# Working through a nanobody design against a Bacteroides DUF306 protein

The starting design is a 116-residue nanobody (VHH) that the prediction cannot place with confidence on its target, a DUF306 domain-containing protein from Bacteroides. Every structure and outcome here is computed, and none is measured.

Target sequence: MKKVSILIFTFCLILSSCATSKRAQQEVSITATQWKLITVATSSKELKPSEENPVTLKIENNQASGNSGCNYFSGPVELKEKSLKFGDLASTRKYCMESMEIENAVLKALSETDNYRIKDNKLELRKGSQTLATFAIAN

Starting binder: QVQLQESGGGLVQPGGSLRLSCAASGDVSSIVMMGWYRQSPGKQRELVATIEAEGNTTHVYSVKGRFTISRENAKNAWYLQMNSLKPEDTGVYYCHAFLENLDHSWGQGTQVTVSS

Predicted complex (target, then binder):
Amino acid sequence: MKKVSILIFTFCLILSSCATSKRAQQEVSITATQWKLITVATSSKELKPSEENPVTLKIENNQASGNSGCNYFSGPVELKEKSLKFGDLASTRKYCMESMEIENAVLKALSETDNYRIKDNKLELRKGSQTLATFAIAN
Amino acid sequence: QVQLQESGGGLVQPGGSLRLSCAASGDVSSIVMMGWYRQSPGKQRELVATIEAEGNTTHVYSVKGRFTISRENAKNAWYLQMNSLKPEDTGVYYCHAFLENLDHSWGQGTQVTVSS
């Protein structure tokens, strides 16, 4: 009778140890990650890029670079903790009628960004609490 | 990969001129835009001028009318002609290549000093 009680306590302790296992946390850095646009906000709607003309963003060494759907862009960026401010961006000047709306919306969102948040492996470019654009990790 | 080498910096009096050169080697066909950046003491690196592969140029307001970026295709070379130099133009000037894969290449920098 005394031996059975000791074995029950031992099994309970093992189960308690398993219950305290931490779930793996995955942290994504805004830098050294290439981002692909999911949506960008305008005053009236959200826009999605076409699969044929993806919109990309990369931030590294205080430099932003990417493609806004038609044109390449690059320029300085200030990044401190969650504060994010794009400086003057240089862009190529191809005319692409079908990409003009998304390109204009993306460049406007970049210019208005003052902070960012990463949530569920997505990058949100924000102005105050307003989300201007959402990106996924590009593959 | 693309390698960049700057030359042409130096000491010059206010109102003087310098011509910076940047020679590119490697996968030069991957370059979508070339630029010149500068870094003044205690400041972050800033854009000065750009030139696209198609030849379009952009100059920041503080150098417009004084500086001209240009390209010599036969030599894979880019230039920054700097005229009417001012003490505030003092800094290290970097040649920059922006590539199709969103990578960047930078030169080592060339010092420009404008002082009496």

Residues are numbered sequentially along each chain, not by an antibody scheme. Each round edits the running best, initially the starting design, and is compared with it.

## Round 1

Problem: Binder N56 in CDR2 and L102 in CDR3 have no reliable contacts yet. Is N56Y/L102T predicted to gain affinity?

Solution: No, predicted affinity drops. With an added ring at 56 and a smaller, polar side chain at 102, the binder remains unplaced, so no contacts explain the drop. The starting design stays.

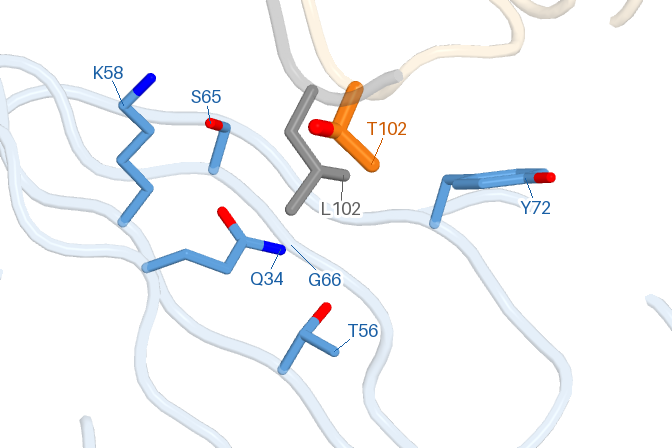
L102T near target K58, S65 and Y72, with the old side chain gray, the new one orange and target residues blue. In every panel, a dashed line is a polar contact in that particular model; the text follows the consensus of the predictions, so the two can differ.

## Round 2

Problem: E100V/D103W makes two acidic CDR3 residues hydrophobic; neither has known target partners. A colleague expects poorer binding. Does the prediction agree?

Solution: Yes, predicted binding is weaker. The added nonpolar surface yields no dependable pose and hence no structural explanation. Both edits are dropped.

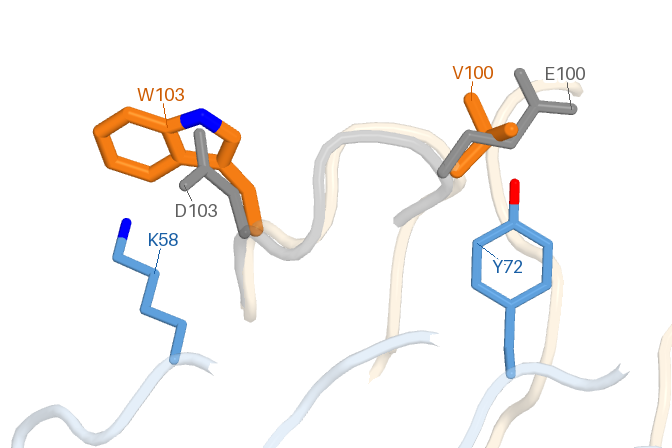
E100V/D103W with target K58 and Y72.

## Round 3

Problem: F98K/N101R puts positive charges at two CDR3 positions with no established contacts. Does it sacrifice predicted binding strength?

Solution: Yes, predicted strength is sacrificed. The binder's placement is still uncertain, and neither charge can be singled out. The starting design remains the running best.

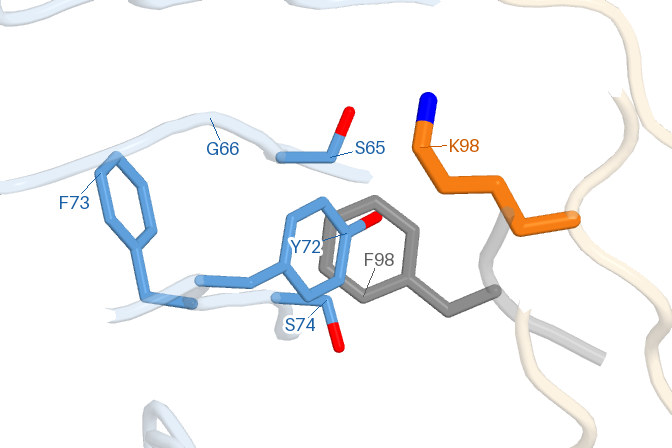
F98K with target S65, Y72, F73 and S74.

## Round 4

Problem: F98M replaces that same unplaced CDR3 phenylalanine with methionine. Is the binder improved in the model?

Solution: It appears so, by a large margin. A confident pose emerges, with binder M98 resting on target strand residues S65, Y72, F73 and S74. A flexible hydrophobic chain probably fits this surface more easily than a rigid ring. F98M is carried forward.

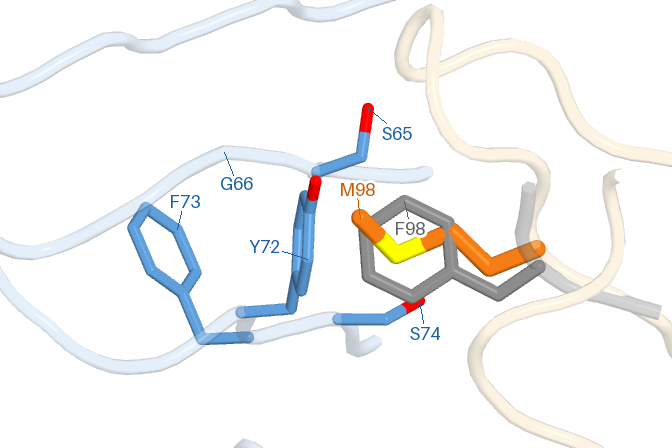
F98M with target S65, Y72, F73 and S74.

## Round 5

Problem: Binder M98 lies against those strands, while D103 forms a salt bridge with target K58 and sits near the like-charged target E60. Describe the change in predicted affinity from M98A/D103V.

Solution: Predicted affinity falls sharply, and the pose becomes unreliable. Alanine offers little to pack with and valine cannot pair with lysine, so either could be responsible. Neither is kept.

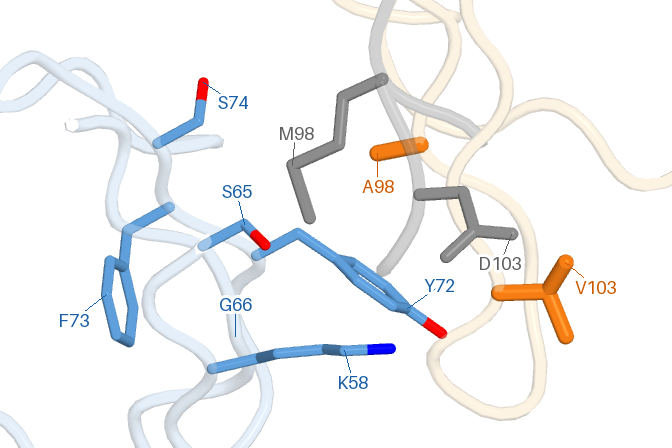
M98A/D103V with target K58, S65, Y72 and F73.

## Round 6

Problem: In CDR3, L99 has no lasting target contact, while H104 touches target Q63 and S65 and hydrogen-bonds to S65. How does L99F/H104Q alter predicted recognition?

Solution: Predicted recognition improves. Binder Q104 hydrogen-bonds to target Q63, S65 and S74, while F99 makes no steady contact. In the framework, Y37 now touches target G75, and R45 hydrogen-bonds to the backbone of target N61.

Glutamine's amide both donates and accepts hydrogen bonds, which plausibly suits this polar patch, though the edits are not tested separately. Both are carried forward.

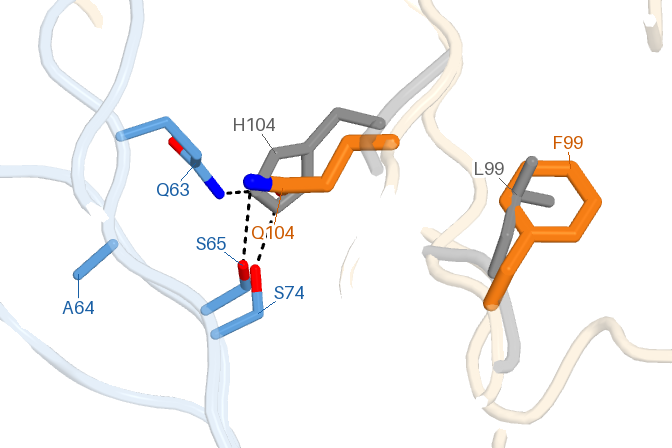
L99F/H104Q with target Q63, S65 and S74.

## Round 7

Problem: Binder M98 now touches target S65, G66, Y72 and F73. Binder L102 contacts target Q34, K58, G66 and Y72, and its backbone hydrogen-bonds to S65. Is M98L/L102I predicted to gain affinity?

Solution: Yes, predicted affinity improves. L98 concentrates on target Y72 and F73. I102 keeps the backbone bond and packs against target Q34, L57, S65, G66 and Y72, leaving K58. Elsewhere, binder M33 shifts from target Y72 to T92, E52 forms a salt bridge with target R93, and E100's backbone bonds to target Y72.

The reshaped hydrophobic pair may seat the whole binder better, but the credit cannot be divided. Both edits join the running best.

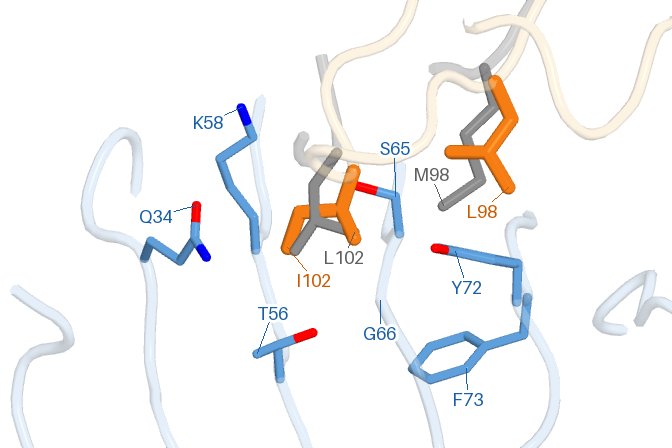
M98L/L102I with target Q34, S65, Y72 and F73.

## Round 8

Problem: V32 in CDR1 leans on target Y72. A colleague thinks V32Y will bind more poorly than the running best. Is that the prediction?

Solution: Yes, predicted binding is far weaker. Y32 reaches target Y72 and T92, but binder M33 loses T92, Y37 loses target G75, and Q104 loses its bond to target Q63. The large ring probably crowds its neighbour and nudges the binder out of place. V32 stays.

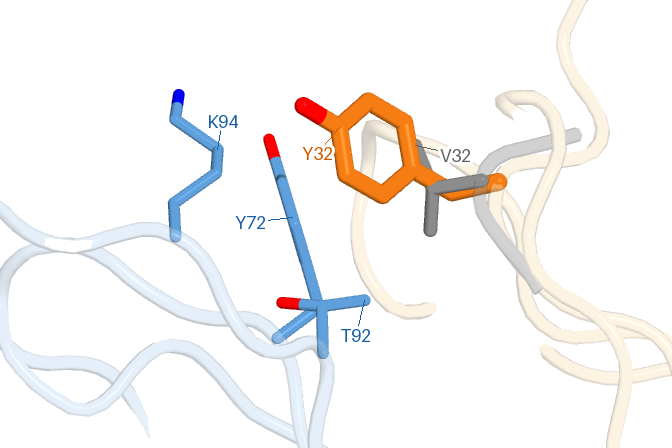
V32Y with target Y72, T92 and K94.

## Round 9

Problem: M33 in CDR1 lies along the target loop at A90, S91 and T92. Does M33L sacrifice predicted strength?

Solution: Yes, predicted strength declines. L33 retains target A90 and S91 but misses T92. Binder E100 gains packing on target Y72, while E52 loses its salt bridge and Q104 its packing on target Q63. The shorter, branched leucine likely cannot span the loop as methionine does. M33 stays.

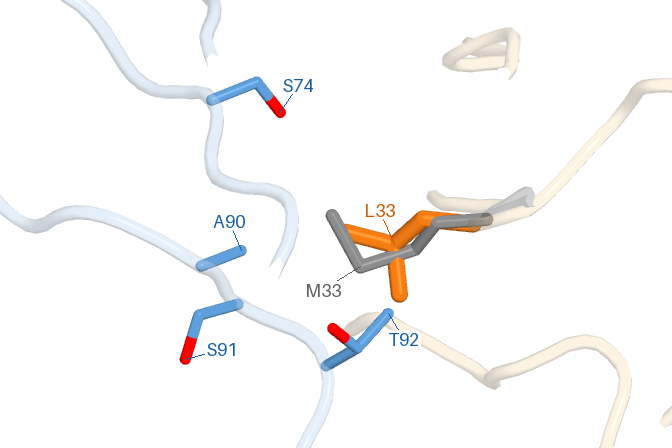
M33L with target A90, S91 and T92.

## Round 10

Problem: Binder M33 covers target A90 to T92, and I102 touches target Q34, L57, S65, G66 and Y72. Does M33L/I102L improve the modelled binder?

Solution: It appears not; predicted binding worsens. L33 touches only target A90, L102 trades target L57 for K58, and binder E100 loses its backbone bond to target Y72. Since M33L is harmful alone, the share due to I102L is unclear. Both are discarded.

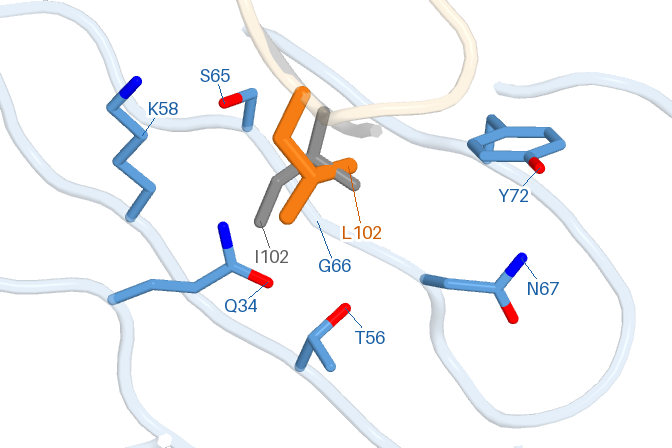
I102L with target Q34, K58, S65 and Y72.

## Round 11

Problem: Binder L98 sits against target Y72 and F73. Describe the change in predicted affinity from L98F, which restores the starting residue.

Solution: Predicted affinity falls steeply. F98 also touches target S65 and S74, but framework Y37 loses packing on target Q63 and G75, and framework Q44 leaves target E78. The ring may prop the framework away from the strands, so a side chain that touches more can still fit worse. L98 stays.

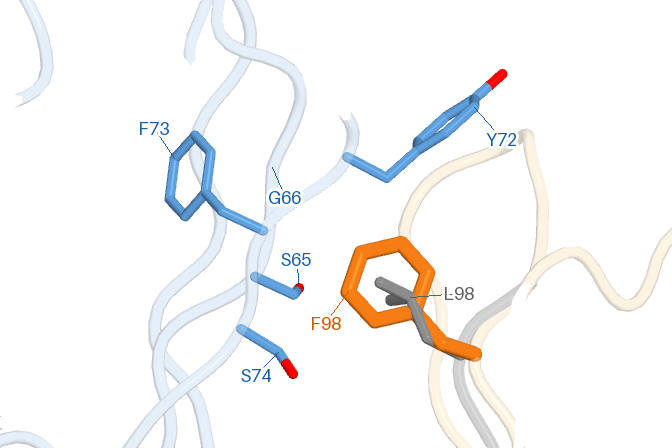
L98F with target S65, Y72, F73 and S74.

## Round 12

Problem: M34 in CDR1 makes no steady target contact, and E100 in CDR3 bonds to target Y72 through its backbone. How does M34L/E100R alter predicted recognition?

Solution: Predicted recognition is essentially unchanged. L34 also stays clear of the target, while R100 keeps the bond and adds packing on Y72. Reversing the charge is probably tolerated because the bond uses the main chain. The running best stands.

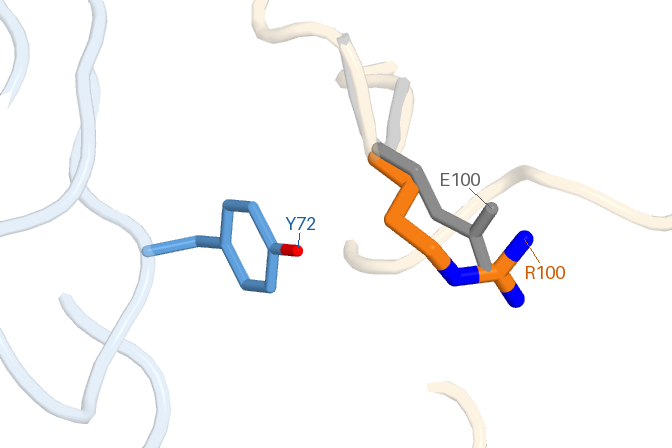
E100R with target Y72.

## Round 13

Problem: T50 in CDR2 only grazes target A90, and binder L98 packs against target Y72 and F73. Is T50R/L98R predicted to gain affinity?

Solution: No, predicted affinity drops greatly, and no trustworthy pose remains. Burying a long, charged side chain against aromatic residues at 98 is a plausible cause, but T50R may contribute. Neither is kept.

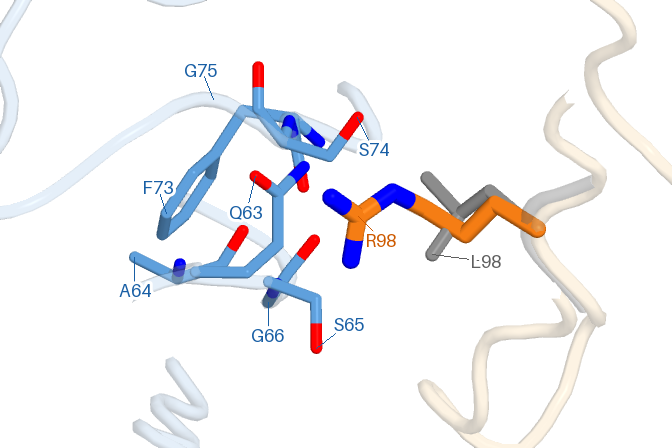
L98R, laid onto the earlier design's pose, with target S65, F73 and S74.

## Round 14

Problem: Binder F99 just brushes target Y72, to which E100's backbone bonds. A colleague expects F99M/E100Y to bind more poorly. Does the model agree?

Solution: No, predicted binding is comparable. M99 stays marginal, and Y100 packs on target Y72 without the backbone bond. Binder Y37 loses its contacts with target Q63 and G75. The new packing may offset these losses. The running best is unchanged.

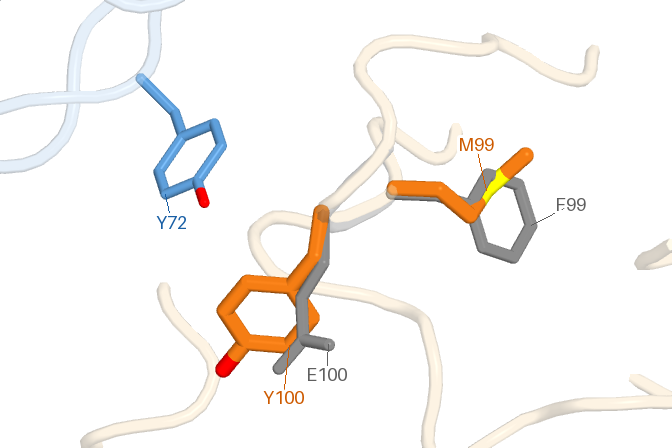
F99M/E100Y with target Y72.

## Round 15

Problem: In CDR2, E52 touches target T92 and holds target R93 by a salt bridge and a hydrogen bond to its backbone. N56 scarcely reaches R93. Does E52D/N56Q sacrifice predicted strength?

Solution: No, predicted strength is roughly preserved. The shorter D52 keeps only target T92, while the longer Q56 packs on R93. Binder Y37, Q44 and Q104 also lose some packing. Either Q56 compensates or the salt bridge contributes little. The edits are not adopted.

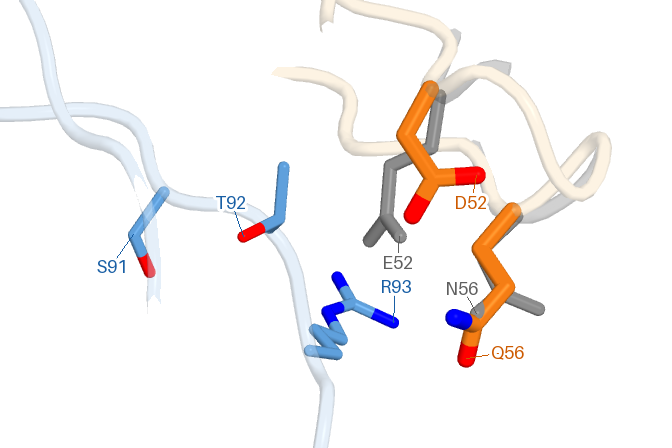
E52D/N56Q with target S91, T92 and R93.

## Round 16

Problem: Binder N56 skims target R93, while Q104 packs against and hydrogen-bonds to target Q63 and S65. Does N56W/Q104Y improve the modelled binder?

Solution: It appears not; predicted binding worsens. W56 still hardly touches target R93. Y104 keeps the packing but bonds to the backbone of target E60 instead of Q63 and S65. Binder T58 and N101 gain hydrogen bonds, but E52 loses its salt bridge and L98 leaves target F73. Tyrosine may be too bulky for the polar patch, though its effect is not isolated. Both edits are dropped.

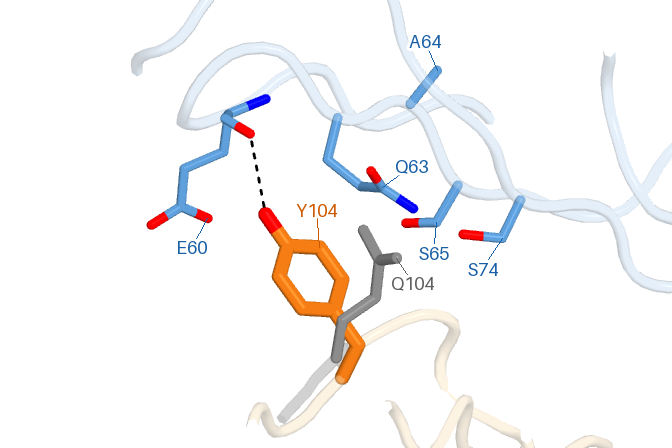
Q104Y with target E60, Q63, S65 and S74.

## The best design

The best overall is the round 7 design, carrying F98L/L99F/L102I/H104Q, all in CDR3. It has a confidently modelled interface and is predicted to bind far better than the start.

Final binder: QVQLQESGGGLVQPGGSLRLSCAASGDVSSIVMMGWYRQSPGKQRELVATIEAEGNTTHVYSVKGRFTISRENAKNAWYLQMNSLKPEDTGVYYCHALFENIDQSWGQGTQVTVSS

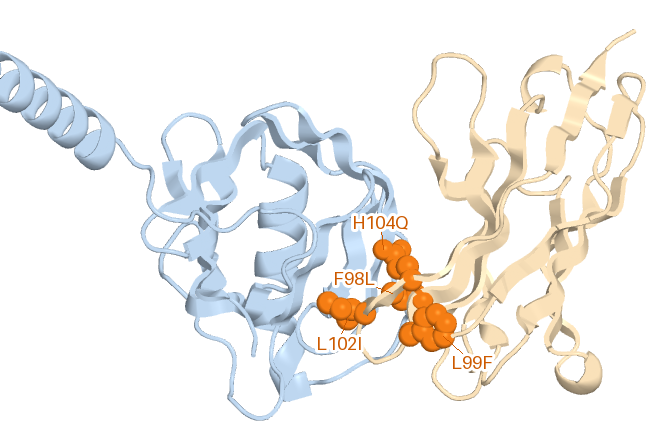
The final complex, with the target pale blue, the binder pale orange and side chains that differ from the start as orange spheres.

## What this target wants

The predictions favor a CDR3 laid across the target's strands. Binder position 98 needs a medium-sized, nonaromatic hydrophobic side chain, leucine or methionine, against target Y72 and F73. Beside it, the best design has I102 reaching target L57, D103 pairing with target K58, and Q104 hydrogen-bonding to target Q63 and S65.

In CDR1, the predictions favor compact V32 against target Y72 and long, flexible M33 along target A90 to T92. Framework Y37, Q44, R45, L47 and W106 extend the interface but are never varied. Binder positions 34, 52, 56, 99 and 100 accept the paired changes of rounds 12, 14 and 15 with no clear gain or loss.

The predictions argue against tyrosine at 32, leucine at 33 and phenylalanine at 98. Alanine or a positive charge at 98, hydrophobic residues at 103 and tyrosine at 104 also look unpromising, although each is tried only alongside another edit.